# Reading a minibinder interface on a ketosteroid isomerase-like protein

Let's begin with the surface that the binder covered. On our target, a ketosteroid isomerase-like protein, it was mostly strands and loops, with aromatic and aliphatic side chains set among acidic residues and glycine-rich turns.

Here is the target: MTTRTTAETIELFNRVFIDHDPAPLPELIGADCVMEAIQPAPDGTRVEGYDACLAFWQALAEDRTSQFEPGEVIVDGERATIHWRLRFGDGMTESLRGVSLVRLRDGRIVELLGYSKTGGVPLAAETDEADGAAADAVAAGRSTREVLDQYNEAFRLHDPSLLTDLIADDCVIDDSGPAPDGVLRVGREASLARWSELAANHDLTFTPELAEIHGDLAVQPWHLQWGEGEQDRVRGVNLIRIRDGRIVEARGYVKA

And here is the starting minibinder, 64 residues forming three helices: SMLEELLELAKRIAKEFATPDAWRMYVYVKDNADKLSDEEIEKLYELWQKYLDYYKKLRKAMGY

This is the structural model for those sequences.
Amino acid sequence: MTTRTTAETIELFNRVFIDHDPAPLPELIGADCVMEAIQPAPDGTRVEGYDACLAFWQALAEDRTSQFEPGEVIVDGERATIHWRLRFGDGMTESLRGVSLVRLRDGRIVELLGYSKTGGVPLAAETDEADGAAADAVAAGRSTREVLDQYNEAFRLHDPSLLTDLIADDCVIDDSGPAPDGVLRVGREASLARWSELAANHDLTFTPELAEIHGDLAVQPWHLQWGEGEQDRVRGVNLIRIRDGRIVEARGYVKA
Amino acid sequence: SMLEELLELAKRIAKEFATPDAWRMYVYVKDNADKLSDEEIEKLYELWQKYLDYYKKLRKAMGY
């Protein structure tokens, strides 16, 4: 039996939803497959096993009231990150962006974790323009892992001063909400202000989960809690791109 | 009626939150209106209020 490459499996998988044709799915899914849907918050519906995952994805493929639009696909070994947009609603006028974190084994999907921009009343599309404040050049020698670790420490310790030298002059935050696209925050000053506000907020508990590093891209799942209840929390993921020891882009997604 | 109130709430949530599940829930209620008991309608209304309350807290926490 010929084993498909990761890229080939992802191409076939995406085609299922583009074309609303579930027929290829049985051969794309591993026997021990699990998946997490983007909804409902805080965790997304967990679906375990070949039969359940197949049924879930067949139903999604056959749903002509929504339309899947894949974007960038990043492949590293037997892992893939799929950026996408889903259109829905009357006349396909509603949408949201999302991401799927995929793990394969022997050319078949064994894990897929979905995240999207959070629900909410759409704010007018906002862009905070860069004001051009220069970053400290002293930080340029750090690895992707070192940048990620210090970033996470800022939130764990509620210490925004740890962020100051991590942020590139041209940093952009593609925030995790609200749908469809999230708030775009452009430039060092806007990015630092946004993250400093979150880090300094002692009412929030941010817990990083196991990260994946793919060259200059860090994929950092996380858990955020804002109260004592079982529902006073959300899971999400940050896709953080590093250049010259500083963050140049962060895209956030959550369970929506 | 409770059904009319549920449909208006569901439609408002589907528009305000703009998510696939909110839209699917609205369509479900709209398409199955004649099959829902008063008890089912009340339970759905309560679940949707909890859903709305959750997202208000999430927006506050995240600062959107």
């Amino acid at each position: 039996m010929t084993t498909r490459t990761t890229a080939e499996t992802i191409e076939l998988f995406n085609r299922v939803f583009i074309d609303h044709d579930p027929a290829p799915l049985p051969e794309l899914i591993g026997a021990d497959c699990v998946m997490e849907a983007i909804q409902p918050a805080p965790d997304g519906t967990r679906v375990e096993g070949y039969d359940a995952c197949l049924a879930f994805w067949q139903a999604l493929a056959e749903d002509r009231t929504s339309q899947f639009e894949p974007g960038e696909v990043i492949v590293d070994g037997e892992r893939a990150t799929i950026h996408w947009r889903l259109r829905f609603g009357d006349g396909m006028t509603e949408s949201l962006r999302g991401v799927s974190l995929v793990r394969l084994r022997d050319g078949r999907i064994v894990e897929l974790l979905g995240y999207s921009k959070t629900g909410g009343v759409p704010l007018a599309a906002e862009t905070d323009e860069a004001d051009g404040a220069a970053a400290d050049a002293v930080a340029a020698g750090r690895s992707t892992r070192e940048v990620l670790d210090q970033y996470n420490e800022a939130f764990r310790l509620h210490d925004p001063s740890l962020l100051t030298d991590l942020i590139a002059d041209d940093c952009v935050i593609d925030d995790s909400g609200p749908a469809p696209d999230g708030v775009l925050r452009v430039g060092r000053e806007a990015s630092l202000a946004r993250w400093s506000e979150l880090a300094a907020n002692h009412d929030l508990t941010f817990t990083p989960e196991l990260a994946e590093i793919h060259g200059d891209l860090a994929v950092q799942p996380w858990h955020l809690q804002w109260g004592e209840g079982e529902q006073d929390r959300v899971r999400g993921v940050n896709l953080i791109r590093i250049r010259d020891g500083r963050i140049v882009e962060a895209r956030g997604y959550v369970k929506a | 009626s409770m059904l009319e109130e549920l449909l208006e709430l569901a439609k408002r949530i589907a528009k305000e939150f703009a998510t696939p599940d909110a839209w699917r829930m609205y369509v479900y209620v709209k398409d199955n209106a004649d099959k829902l008991s008063d008890e089912e309608i009340e339970k759905l209304y309560e679940l949707w209020q909890k859903y709305l309350d959750y997202y208000k807290k999430l927006r506050k926490a995240m600062g959107y």

Every structure and binding outcome here was computed, with no experiment behind it. Each variant was built on the running best and compared with it.

## Target Q39 and the face of helix 3

When D21N was introduced into the starting design, predicted binding improved. The aspartate, in binder helix 2, already touched target Q39 and made a backbone hydrogen bond with it. Asparagine added a side-chain hydrogen bond, while binder Y51 gave up its own bond to Q39. An amide can both donate and accept, which plausibly suited the glutamine. This variant became the running best.

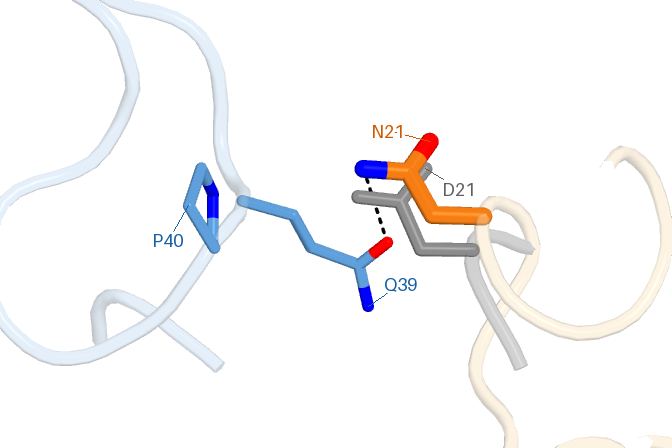
D21N beside target Q39 and P40, with the old side chain gray, the new one orange and target residues blue. Each close-up shows one of several predicted models, with close polar atoms joined by dashes; the description keeps to bonds found in a majority of the models.

Taken as a set, F17N, Y55I and K57E appeared neutral for predicted binding, and were not kept. Binder position 17, in helix 1, shifted from target G119 to G120. In helix 3, position 55 moved from target A256 to G119, and glutamate lay against target W226 as lysine had. Contacts were mostly exchanged, which may explain the tolerance.

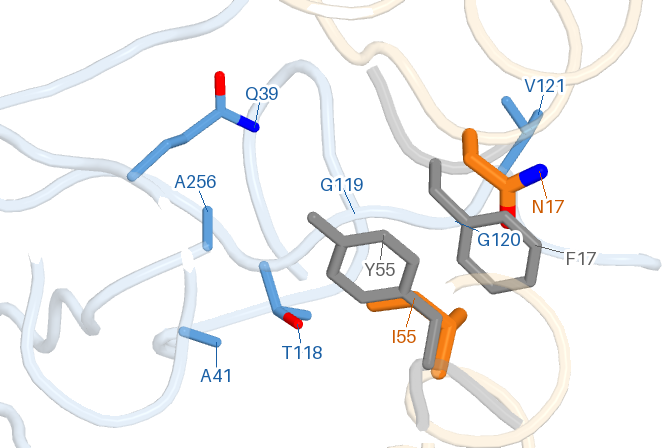
Y55I and F17N near target G119, G120 and A256.

The variant with Y54H, R59K and Y64H was predicted to bind far less tightly than the running best. Histidine retained much of binder Y54's role, but at the binder's C terminus it lost Y64's contacts with target T118, S176 and P178. Lysine lost R59's contact with target G120. Shorter reach may have been the common problem.

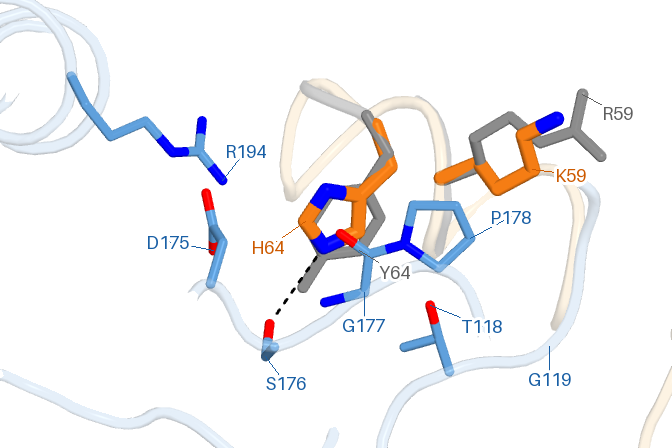
Y64H and R59K near target T118, S176, G177 and P178.

When W23T, Y54F and K57I went in together, modelled binding weakened sharply. Binder W23 had covered target F88, G89 and D90, Y54 had hydrogen-bonded to the backbone of target R233, and K57 had leaned on target W226. The variant could not be placed reliably on the target, so we cannot say which contacts failed.

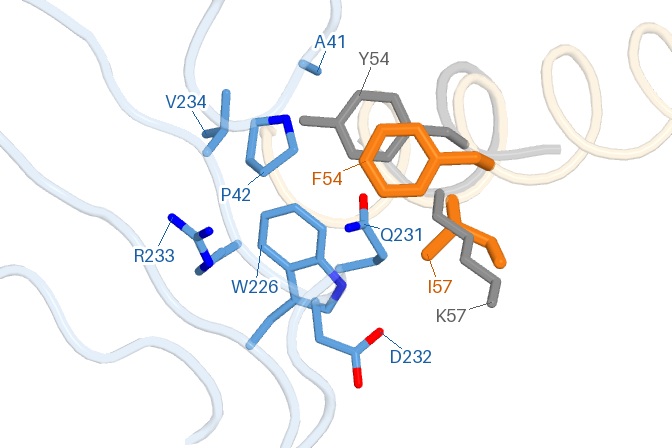
Y54F and K57I with target W226, D232 and R233.

On its own, M62L appeared to disfavor binding in the prediction. Near the end of helix 3, both residues touched target L224 and made a backbone hydrogen bond to target R194, so the local contacts offered no explanation. Farther away, binder N21 lost its side-chain bond to target Q39, although binder Y64 gained a bond to target D175.

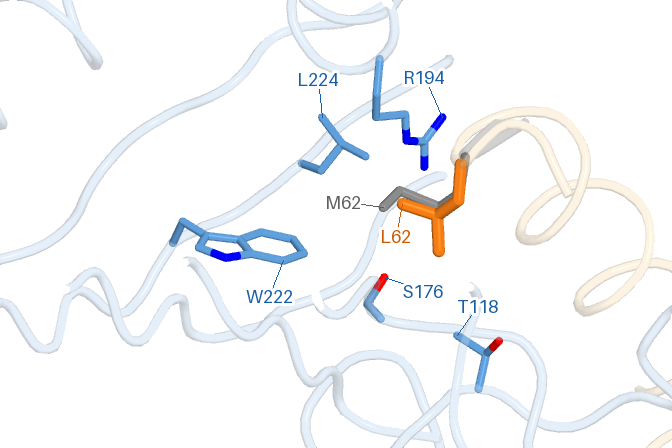
M62L beside target R194 and L224.

## The binder's loops and their neighboring helices

Taken alone, the A18G variant may well have bound less tightly than the running best, going by the prediction. Both residues, in the loop after helix 1, only grazed target F88, S95, L96 and A179. Glycine may have loosened that loop; nearby, binder K15 lost contact with target E94.

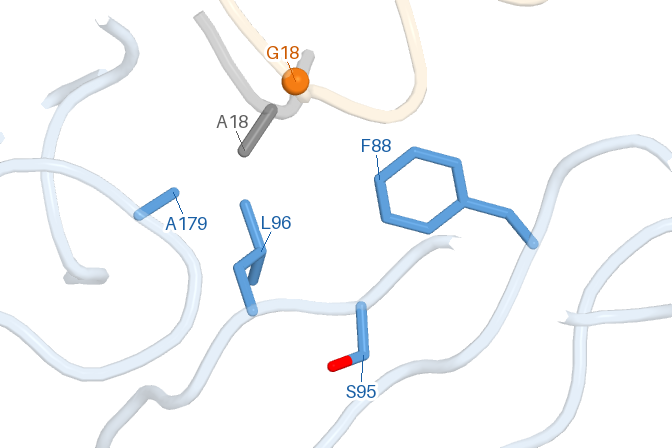
A18G near target F88, S95, L96 and A179.

When T19F, P20M and Y51P were introduced, predicted binding weakened. Phenylalanine reached target Q39 and P40, but binder N21 lost its hold on Q39 entirely. Methionine gave up P20's contact with target L96, and position 51 left target P40. A proline there could also have distorted helix 3.

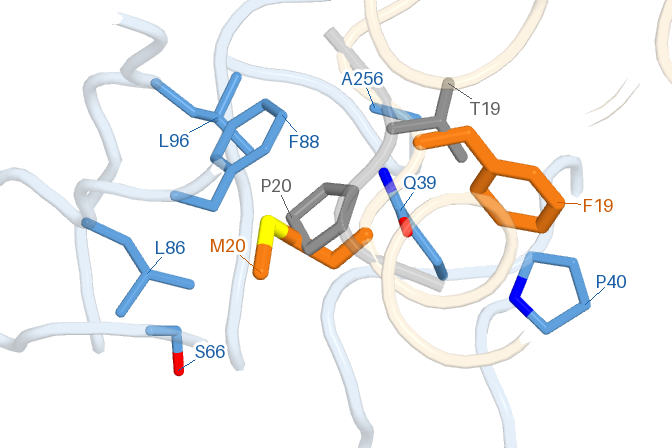
P20M and T19F near target Q39, P40, L86, F88 and L96.

Taken together, T19N, L58F and M62L appeared to leave computed binding about level, so the running best stood. Asparagine hydrogen-bonded to target Q39 as binder N21 lost its backbone bond there. Phenylalanine preserved L58's contacts with target T118, W226 and V234 and added V254. These gains may have offset the cost of M62L.

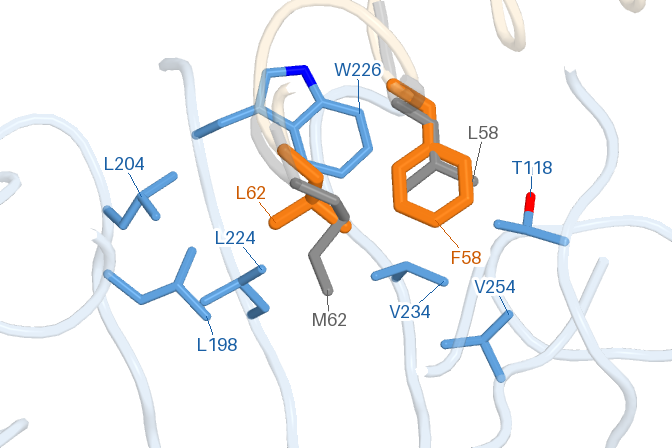
L58F and M62L among target L224, W226, V234 and V254.

The variant combining L58I, A61G and Y64L was expected to bind less tightly. Positions 58 and 61 now only brushed target W226, and binder Y54 and K57 lost that tryptophan too. Leucine at 64 kept target G177 but none of the tyrosine's hydrogen bonds. This end of the binder seemed less well seated.

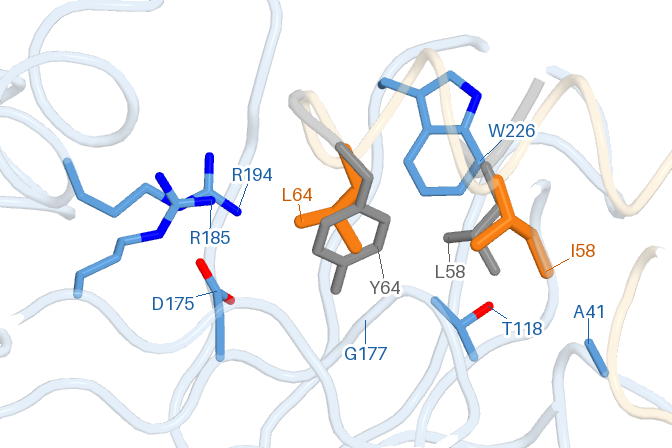
Y64L and L58I near target T118, G177 and W226.

With A14V, P20K and R24H introduced, modelled binding weakened. Valine gained contact with target F88 and E94, and lysine took over binder R24's salt bridge to target D63, which histidine scarcely reached. But the proline's packing against target F88 and L96 disappeared, and relocating a charge pair presumably could not replace it.

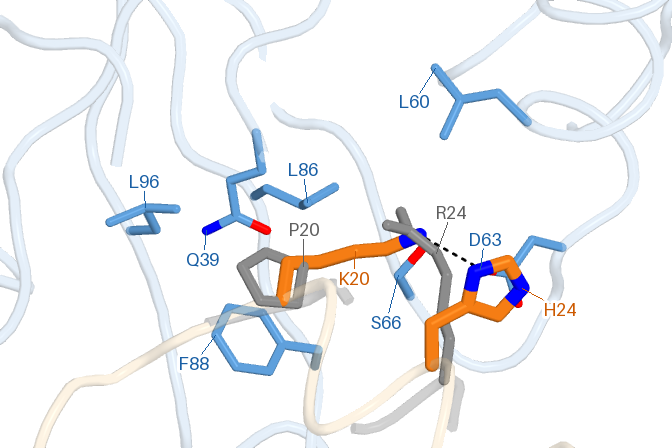
P20K and R24H near target D63, L86, F88 and L96.

As a group, N21A, R24Y and Y64T appeared to disfavor predicted binding. Alanine removed the side-chain bond to target Q39. Tyrosine at 24 traded the salt bridge with target D63 for packing and a hydrogen bond to target S66, while threonine at 64 retained only target G177. Any of these could have contributed.

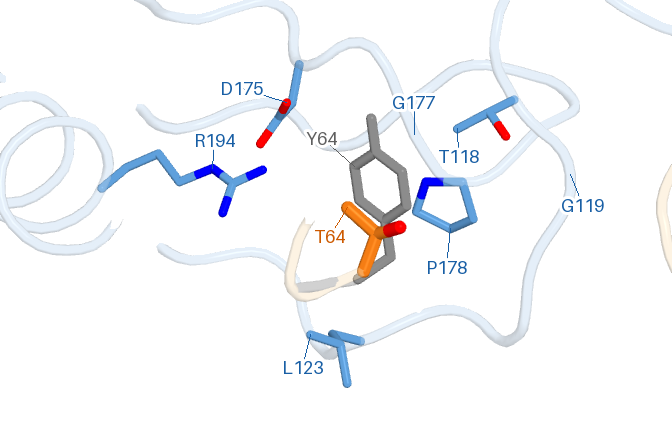
Y64T near target T118, G177 and P178.

## Around target W226

The variant carrying T19V, L52F and A61T was predicted to bind more tightly, and became the running best. Why? The contacts said little. Position 19 still skimmed target Q39 and F88, position 52 still had no lasting target contact, and position 61 still rested on target W226. Binder W23 gained contact with target T65, but no single substitution could be credited.

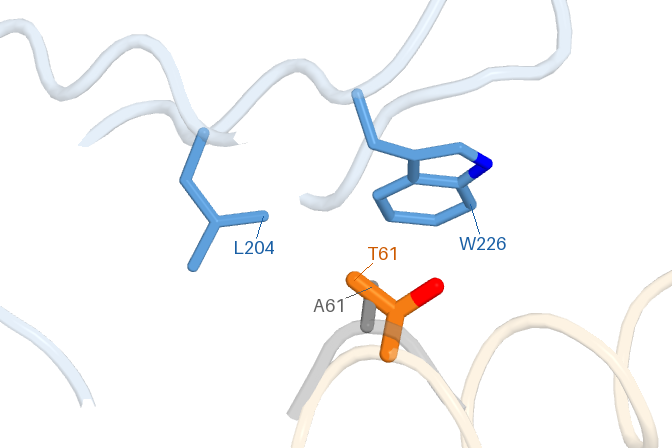
A61T beside target L204 and W226.

When A18V, L58A and G63L entered this new running best, predicted binding fell steeply. Valine settled against target F88, L96 and A179, and leucine at 63 reached target T118. Alanine at 58, however, lost target T118 and V234. Perhaps the added packing could not make up for the hollow left under helix 3.

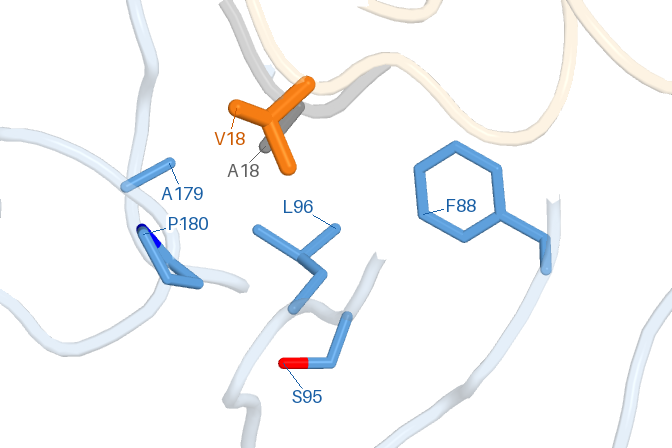
A18V near target F88, L96 and A179.

Taken jointly, L44K, T61I and M62L appeared to favor computed binding, and all were carried forward. Position 44, in helix 3, had no stable target contact before or after. Isoleucine at 61 kept target W226 and added L204, an attractive hydrophobic fit, while position 62 lost target L224. Since M62L alone had been unfavorable earlier, its companions or the changed background probably mattered.

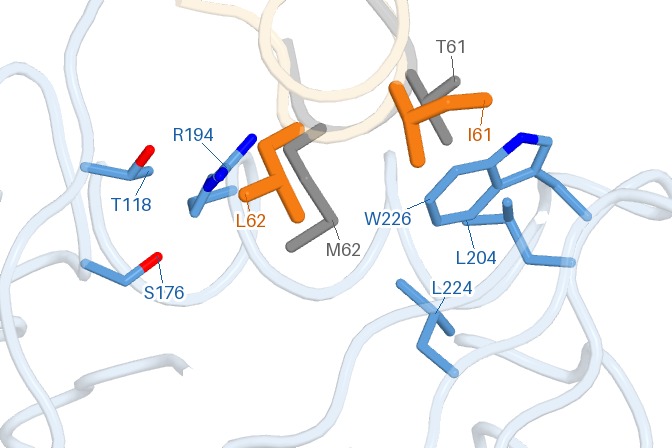
M62L and T61I near target R194, L204, L224 and W226.

## The acidic edge and the helix 3 tyrosines

The variant with A14R, F17D and R24I was predicted to bind much less tightly than the running best. Arginine at 14 formed salt bridges with target D90 and E94. Yet aspartate lost F17's packing and backbone bond with target G119, and isoleucine erased the salt bridge to target D63. The new charge pairs apparently did not compensate.

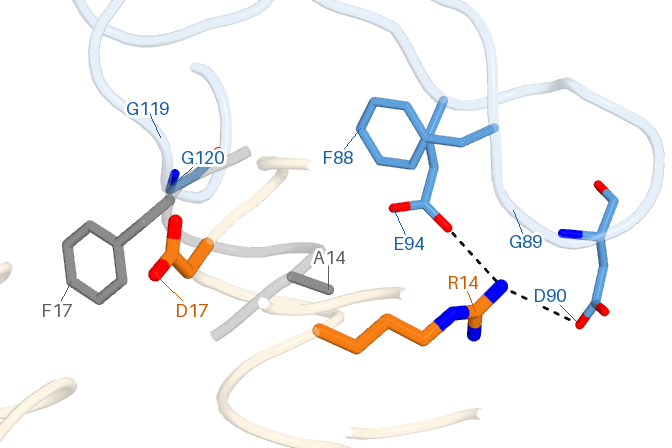
F17D and A14R near target D90, E94 and G119.

When K15R, V27P and Y55H were introduced, modelled binding weakened greatly. Histidine still touched target A256, but arginine lost target E94 and proline lost target T65. Binder W23 also slipped from target T65 and D90, as we might expect if proline disturbed helix 2.

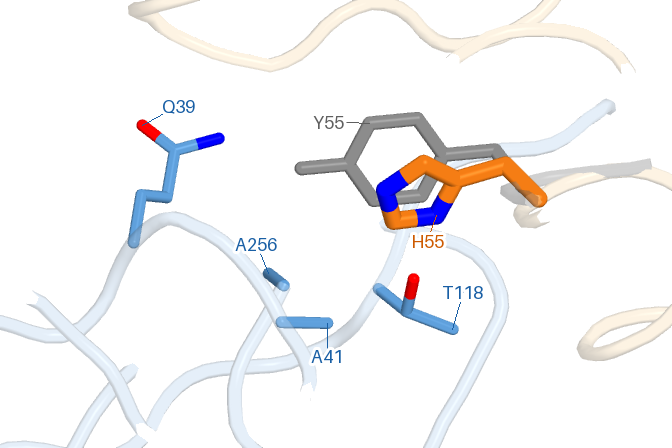
Y55H near target Q39, A41, T118 and A256.

Taken on its own, Y54A appeared to disfavor predicted binding strongly. Here we can assign responsibility. The tyrosine had lain against target A41, W226 and Q231 and hydrogen-bonded to the backbone of R233; alanine kept only Q231. Binder L58 and I61 also lost contacts, suggesting that the ring helped seat its neighbors.

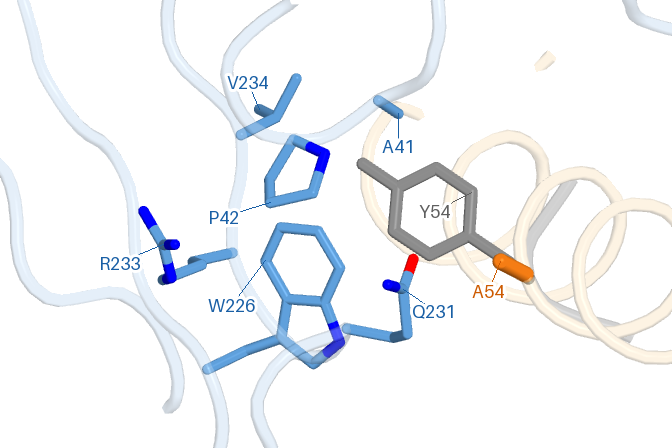
Y54A among target A41, W226, Q231 and R233.

By prediction, the variant with A18S, Y51F and Y55K may well have bound as tightly as the running best, which stayed unchanged. Serine, like alanine, touched the target only lightly. Phenylalanine eased away from target P40, and lysine exchanged packing on target A256 for a hydrogen bond to target T118. These positions seemed accommodating.

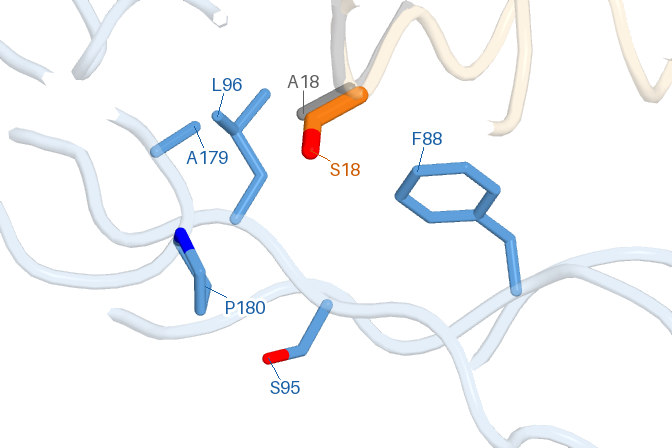
A18S near target F88, S95, L96, A179 and P180.

## The whole interface

The best design overall carried T19V, D21N, L44K, L52F, A61I and M62L. Its interface was confidently modelled, and its predicted binding was far better than the starting design's.

Here is its sequence: SMLEELLELAKRIAKEFAVPNAWRMYVYVKDNADKLSDEEIEKKYELWQKYFDYYKKLRKILGY

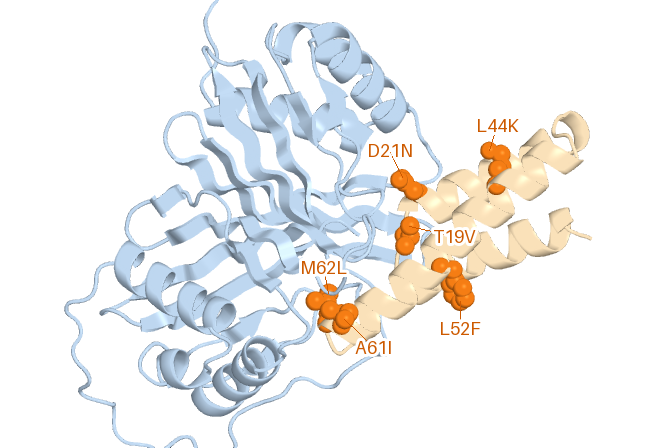
The whole final complex, with the target pale blue, the binder pale orange and side chains that differ from the start as orange spheres.

So what did this target want? The predictions favored a helix 3 face fitted around target W226: tyrosine at binder position 54, the clearest individual case, a large hydrophobic residue at 58, and probably isoleucine at 61. On helix 2, they favored asparagine over aspartate at 21, facing target Q39.

Evidence from combined substitutions also supported binder P20 and W23 over target F88, binder R24 opposite target D63, and binder Y64 packing and hydrogen-bonding along the target's D175 to P178 loop. Binder positions 17, 55 and 57 tolerated some change. The predictions argued against shrinking the anchoring side chains, putting glycine at 18, placing proline inside a helix, or buying new contacts at the expense of the established ones.